A tryptophan sits on a helix of the plasmid stabilization protein from Sphingomonas, with small, hydrophobic and charged side chains around it and a strand nearby. This protein is our target, and the binder is a nanobody.

Target sequence: MKVRLTETARAELRAIGDWIAQDDPERAASFTVELLERAWALSTFPAAYPLLEAFAHRGIRRCAFGKYLILYRIMAPDIEVLHFIHGARDVAALLGSEPH

Starting nanobody: QVQLVESGGGLVQPGGSLRLSCAASGSNLGGGITGWYRQAPGKQRELVAHILSGGGTEYADSVKGRFTISRDNAKNTVYLQMNSLKPEDTAVYYCNEGRPNLELIESGTIDPTESWGQGTQVTVSS

Predicted complex (target, then binder):
Amino acid sequence: MKVRLTETARAELRAIGDWIAQDDPERAASFTVELLERAWALSTFPAAYPLLEAFAHRGIRRCAFGKYLILYRIMAPDIEVLHFIHGARDVAALLGSEPH
Amino acid sequence: QVQLVESGGGLVQPGGSLRLSCAASGSNLGGGITGWYRQAPGKQRELVAHILSGGGTEYADSVKGRFTISRDNAKNTVYLQMNSLKPEDTAVYYCNEGRPNLELIESGTIDPTESWGQGTQVTVSS
């Protein structure tokens, strides 16, 4: 399976890197790569992570990596990464405002 | 170009151990994800374990507690220590290395550049 990032997910990844880089530019770079590696690894165990309860009917799953979440869904033959977000964010508000 | 060569397969009795090696040339394995996959006759290839560039590991449920993946950066080699082997572990074991393609991220994919070894046979039989 291939892993695709939405335009929103790409922008969020950049924002995470920029936020970390304010204090530690080397960590920002390394964390960004690790987050992408985790997202790519979803192709090997696509159903391994739990469905997000409020959005299970849309097939949205969550994978935690440190303080961040990867929100994704299986859109065979691909995996679609919807978001890279900090775990404290209001996921329901975020996903409720998006088209299907 | 990265070349991957597996070694360490063989015939072993149930309960035995083997250590597989995946040696790389042409690129550092520490710069990407390295994984072990296996394919038994008549079955689909399945992931056994992988190790991320940062050292994090994941395992298939069927091998947790019995198999350990590790990396030796100085030797540019990833290992799979297989303990308590069972007949159902019989398969060809393949090494795979993948790196996120940063150029493709802007196009909306993270399809890694992947390399595969030719495989090593593991047979667990009494």
């Amino acid at each position: 399976m291939k892993v695709r990032l939405t335009e929103t997910a790409r922008a969020e990844l950049r924002a995470i890197g920029d936020w970390i880089a304010q204090d530690d530019p080397e960590r920002a770079a390394s964390f960004t790569v690790e987050l992408l590696e985790r997202a790519w690894a979803l192709s090997t165990f696509p159903a391994a992570y739990p469905l997000l309860e409020a959005f299970a009917h849309r097939g949205i799953r969550r994978c935690a990596f440190g303080k961040y979440l990867i929100l994704y869904r299986i859109m065979a033959p691909d995996i679609e990464v919807l978001h890279f977000i900090h775990g404290a964010r209001d996921v329901a508000a975020l996903l409720g405002s998006e088209p299907h | 170009q990265v070349q991957l060569v597996e070694s360490g397969g063989g015939l072993v009795q149930p309960g035995g151990s083997l250590r597989l090696s995946c040696a790389a040339s042409g690129s550092n394995l520490g710069g990407g994800i390295t994984g072990w996959y296996r394919q038994a006759p008549g079955k689909q290839r399945e992931l056994v374990a992988h190790i991320l560039s940062g050292g994090g590991t994941e395992y298939a449920d069927s091998v947790k507690g019995r198999f350990t993946i590790s990396r030796d950066n100085a030797k540019n080699t990833v290992y799979l220590q297989m303990n308590s082997l069972k007949p159902e572990d019989t398969a060809v074991y393949y090494c795979n290395e993948g790196r996120p393609n940063l150029e493709l991220i802007e196009s909306g994919t993270i399809d890694p550049t992947e390399s595969w070894g030719q495989g090593t046979q593991v047979t667990v039989s009494s």

Every structure and effect on binding here is a computed prediction, presumably a reasonable guess but never a measurement. Numbering is sequential along each chain, with no antibody scheme applied.

Initially, binder Ile33, Ile110, Pro112 and Glu114 surround that tryptophan, Trp40. CDR2 lies along the same helix, while CDR3 pairs with the target's strand at Val3 and Leu5. Each variant is made from and compared with the best design so far, called the parent.

If I had to sum up the prediction for P100N in a word, it'd be worse. Pro100 in CDR3 rests against target Leu36 and Glu37, whereas the asparagine variant cannot be placed confidently on the target. A polar amide may be a poor substitute for the nonpolar ring.

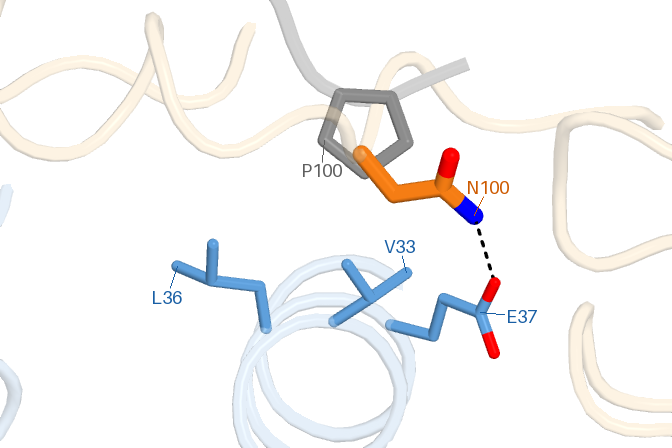
P100N, with the old side chain gray, the new one orange, and target Val33, Leu36 and Glu37 blue. In every panel, a dashed line is a polar contact in that particular model; the text counts only contacts that most of the models share.

Under I33H, predicted affinity moves downward. Ile33 in CDR1 lies against target Glu37 and Trp40, and with histidine no reliable binding arrangement emerges. The flat, more polar ring probably fits this spot less well.

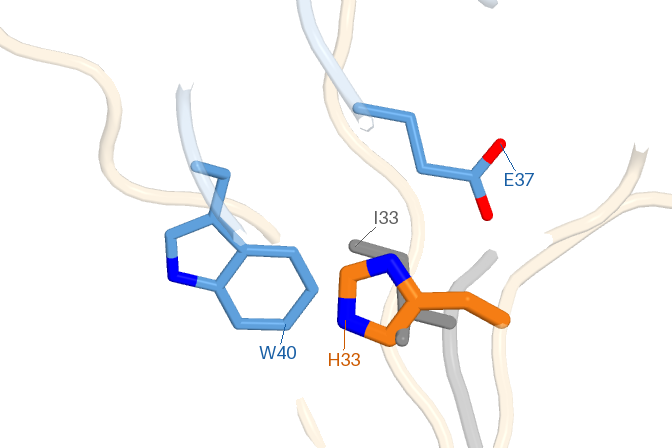
I33H beside target Glu37 and Trp40.

What is modeled next is I105L, and it appears to leave binding about the same. In CDR3, isoleucine touches target Arg10 and Leu36; leucine touches Leu13 and Leu36 and makes a backbone hydrogen bond to Arg10. Elsewhere, binder His50 loses target Ala41. The trade looks even, and the parent stays.

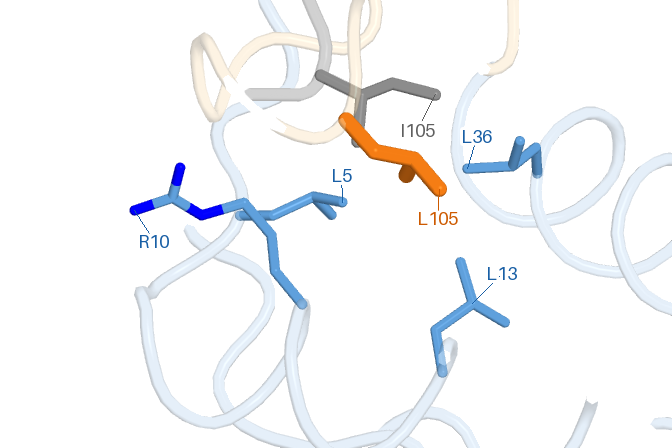
I105L among target Leu5, Arg10, Leu13 and Leu36.

In a word, the forecast for I33Y with E106L is worse. Ile33 had packed against target Glu37 and Trp40, while Glu106 in CDR3 only grazed Arg10. Now the whole placement is uncertain. Tyrosine may be too bulky, but the two effects cannot be separated.

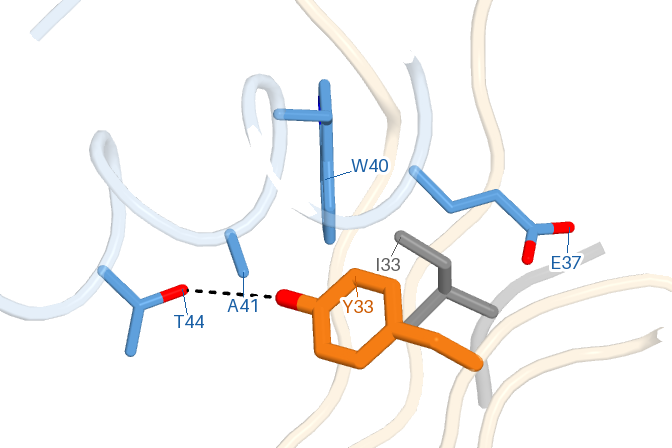
I33Y near target Glu37, Trp40, Ala41 and Thr44.

Under E106H, computed affinity hardly moves. Histidine replaces a glancing contact with target Arg10 by a backbone hydrogen bond, which brings no evident benefit, and the mutation is not kept.

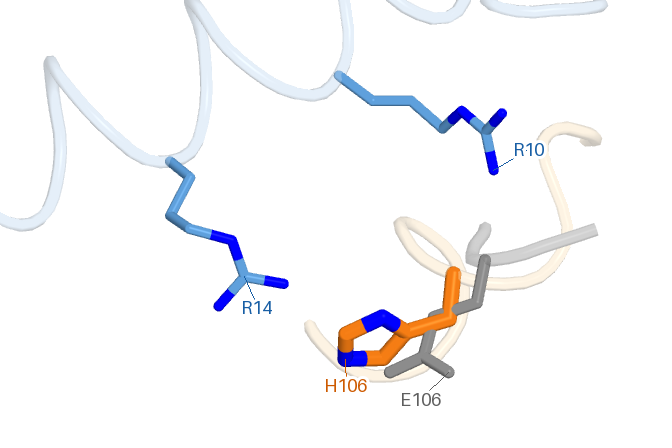
E106H beside target Arg10 and Arg14.

Modeled in this case is S53Y, which appears to impair binding. Ser53 in CDR2 hydrogen-bonds to target Glu37 through both backbone and side chain; tyrosine yields no trustworthy complex. Its hydroxyl sits much farther from the backbone and presumably cannot reproduce that geometry.

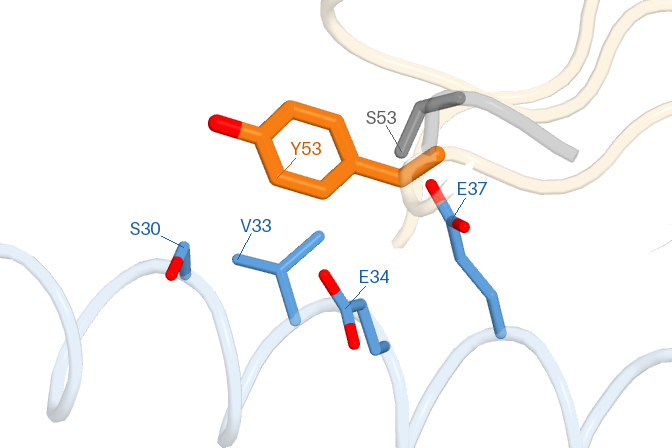
S53Y with target Ser30, Val33, Glu34 and Glu37.

My one-word summary of the prediction for G32R with D111S is worse. Gly32 in CDR1 had brushed target Glu37, and Asp111 in CDR3 had formed a salt bridge with Lys2. The variant has no dependable placement, which could reflect added bulk, the missing charge pair, or both.

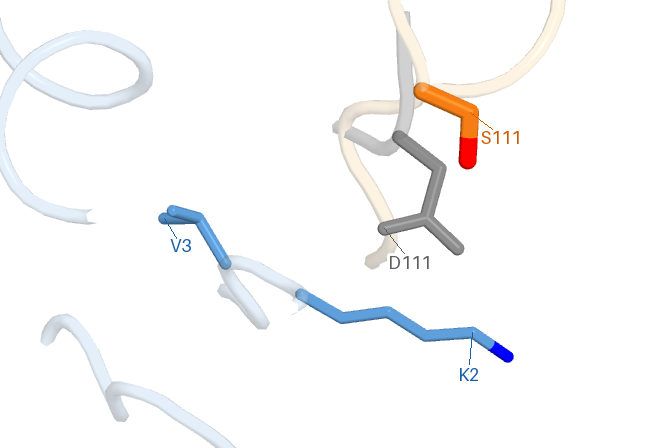
D111S near target Lys2 and Val3.

Under P100N with L102R, expected affinity falls. The parent's Pro100 meets target Leu36 and Glu37, and its Leu102 just reaches Leu36; the variant finds no convincing position. Since P100N alone does likewise, we learn only that arginine fails to rescue it.

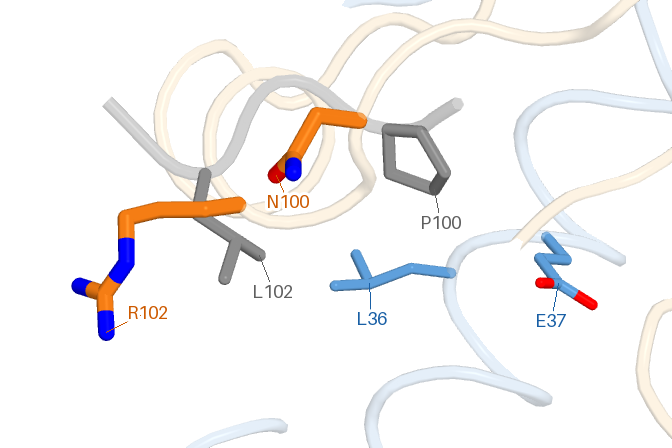
P100N and L102R laid onto the parent's pose, beside target Leu36 and Glu37.

The next model carries E58K, and it appears to weaken binding. Glu58 in CDR2 packs and forms a salt bridge with target Arg38, and hydrogen-bonds to Tyr49. Lysine leaves the docking unresolved, plausibly because it sets one positive charge against another.

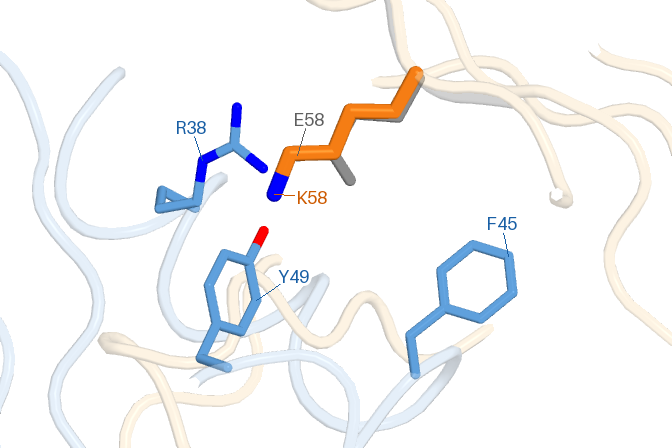
E58K laid onto the parent's pose, with target Arg38, Phe45 and Tyr49.

For L52P, the predicted verdict is worse. Leu52 in CDR2 leans on target Glu37, and with proline there is no reliable complex. Proline restricts the backbone and lacks an amide hydrogen, so it may distort the loop that presents Ser53.

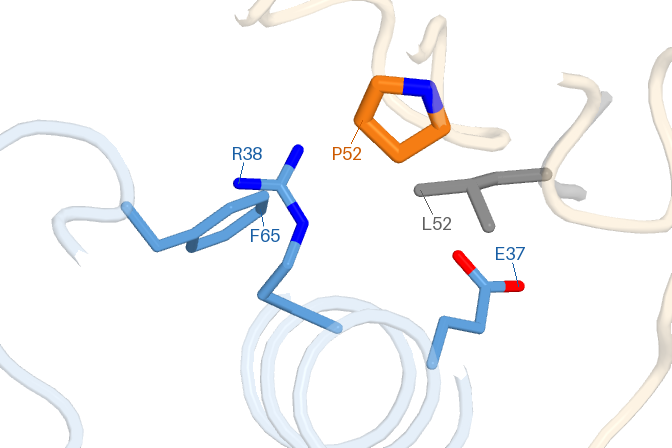
L52P near target Glu37, Arg38 and Phe65.

Under G54K, modeled affinity drops. Gly54 in CDR2 skims target Glu34 and Glu37, so lysine might seem a natural partner, yet the variant cannot be docked with confidence. Perhaps the long side chain lacks room.

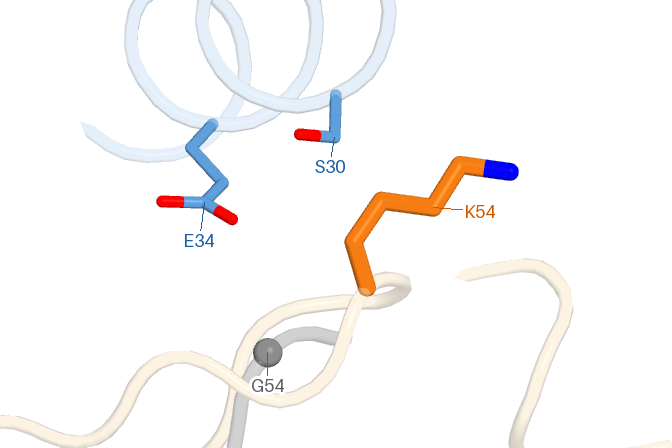
G54K beside target Ser30 and Glu34.

What is modeled now is G54S with G98K, and it appears to enhance binding greatly. Where Gly54 hardly reached the target, Ser54 packs against Glu34 and Phe65. In CDR3, Gly98 had no steady contact, but Lys98 lies against target Trp40. Binder Glu58 also trades packing on target Arg38 for Phe45. Both mutations may fill empty space, and lysine's hydrocarbon stem and positive tip suit an aromatic ring, though neither can claim the gain alone. This variant becomes the parent.

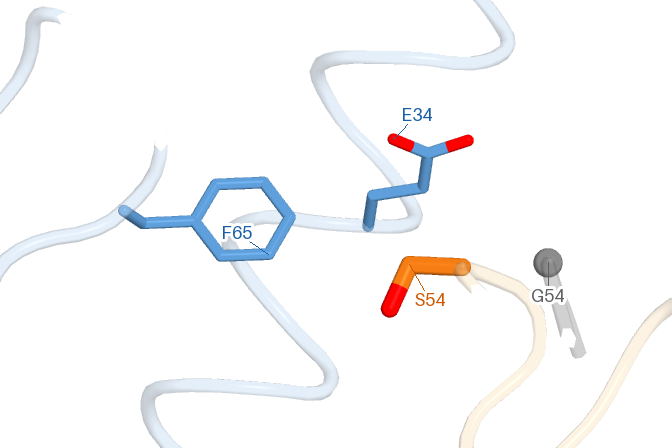
G54S with target Glu34 and Phe65.

Summed up briefly, I105F with G108S is predicted to be far worse. In this parent, Ile105 touches target Arg10, Leu13 and Leu36, with a backbone hydrogen bond to Arg10; phenylalanine retains only Leu13. Ser108 preserves glycine's backbone bond to target Leu5. Binder Pro100 gains target Trp40, but binder Leu102, Glu106 and Ile110 lose target Thr32, Arg14 and Ala39, respectively. The ring may displace CDR3, although serine could contribute.

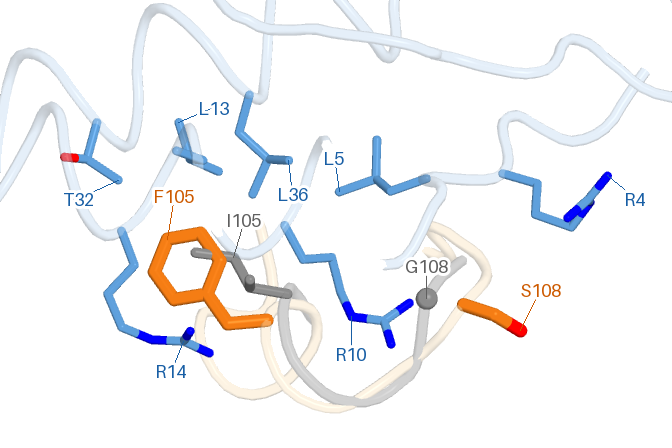
I105F and G108S among target Leu5, Arg10, Leu13, Arg14, Thr32 and Leu36.

Under S54T with I110L, predicted affinity stays roughly level. Thr54 still meets target Glu34 and Phe65. Leu110 keeps the backbone bond to target Val3 and the packing against Val3, Leu5, Leu36, Ala39 and Trp40. Binder Glu106 adds a salt bridge to target Arg10. These conservative swaps seem tolerated, but are not carried forward.

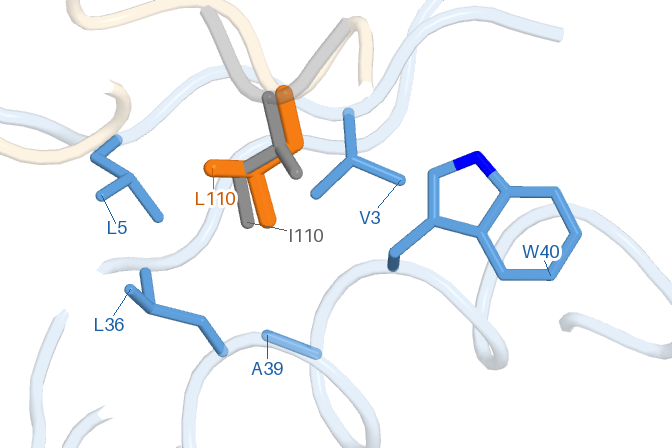
I110L amid target Val3, Leu5, Leu36, Ala39 and Trp40.

Here E106L is modeled alone, and it appears to impair binding severely. Glu106 in this parent forms a salt bridge with target Arg14, which leucine merely grazes. Binder Leu52, Ser54 and Lys98 also lose target Arg38, Phe65 and Trp40, respectively, while Pro100 gains Trp40. The bridge may steady the whole arrangement; histidine was tolerated in a parent that had no such bridge to lose.

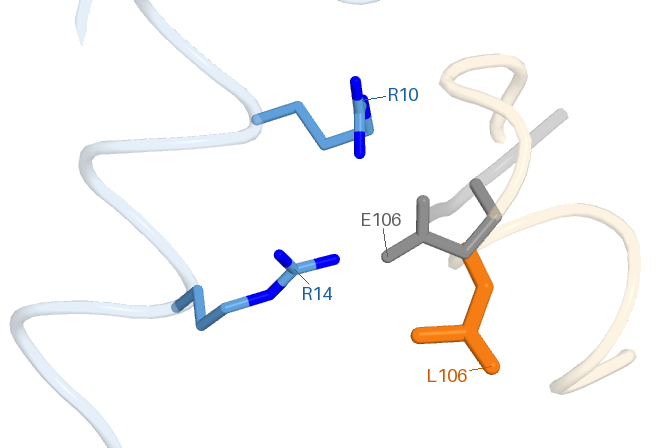
E106L beside target Arg10 and Arg14.

If I had to sum up K98D, the computed answer would be much worse. Like lysine, aspartate packs against target Trp40, and it even adds a hydrogen bond, so the contacts do not explain the loss. A short, negative side chain may be costly to shield from water beside this ring.

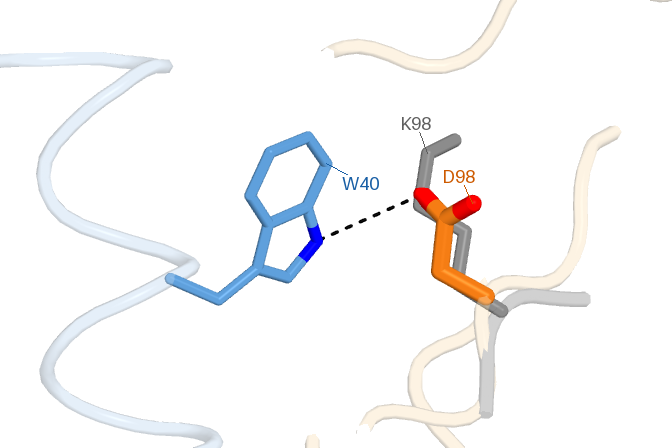
K98D next to target Trp40.

Under P100I, predicted affinity moves upward. In the current parent, Pro100 packs only against target Glu37, whereas isoleucine reaches Leu36 as well. Together with the earlier asparagine result, this suggests that the position rewards nonpolar surface. The mutation is kept.

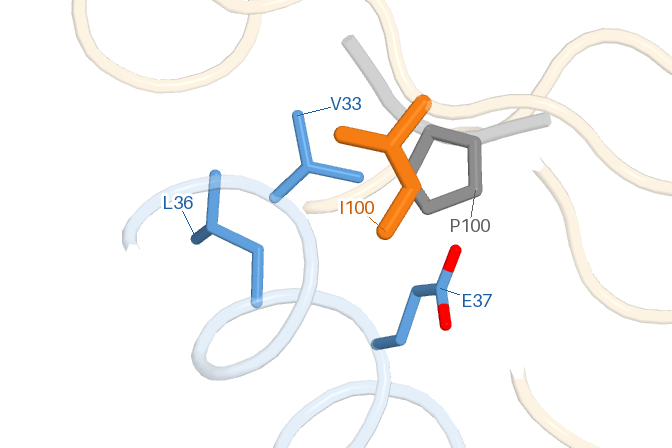
P100I with target Val33, Leu36 and Glu37.

The best design overall carries G54S, G98K and P100I. It is predicted to bind far better than the starting nanobody, and its interface is modeled with confidence.

Final nanobody: QVQLVESGGGLVQPGGSLRLSCAASGSNLGGGITGWYRQAPGKQRELVAHILSSGGTEYADSVKGRFTISRDNAKNTVYLQMNSLKPEDTAVYYCNEKRINLELIESGTIDPTESWGQGTQVTVSS

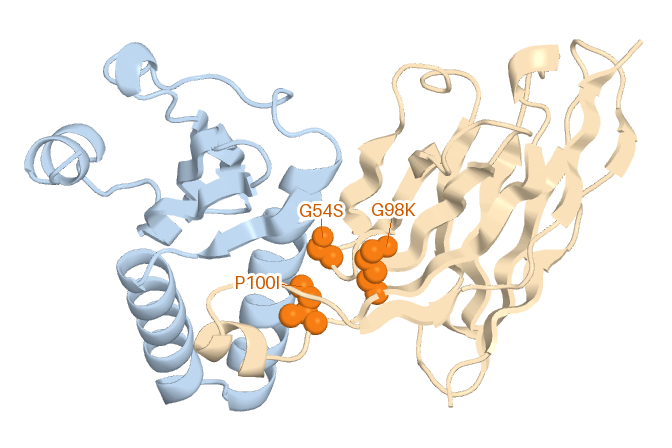
The final complex, with the target pale blue, the binder pale orange, and side chains that differ from the start as orange spheres.

The predictions favor a binder that covers target Trp40 and Leu36 with aliphatic surface. Binder Ile33, Lys98, Ile110 and Pro112 surround the tryptophan, while Ile100, Ile105 and Ile110 meet the leucine. Leucine seems acceptable at binder positions 105 and 110, and the backbones of 108 and 110 pair with the target's strand.

Around this core, they favor specific polar partners: Ser53 for target Glu37, a small serine or threonine at 54 for target Glu34 and Phe65, and Glu58 for target Arg38 and Tyr49. Binder Glu106 also looks worth keeping, although its salt bridge is not among the final design's main contacts.

On the binder, they argue against histidine at 33, proline at 52, tyrosine at 53, lysine at 54 or 58, aspartate at 98, asparagine at 100 and leucine at 106. Tyrosine at 33 and phenylalanine at 105 are suspect too, though each appears only alongside another mutation.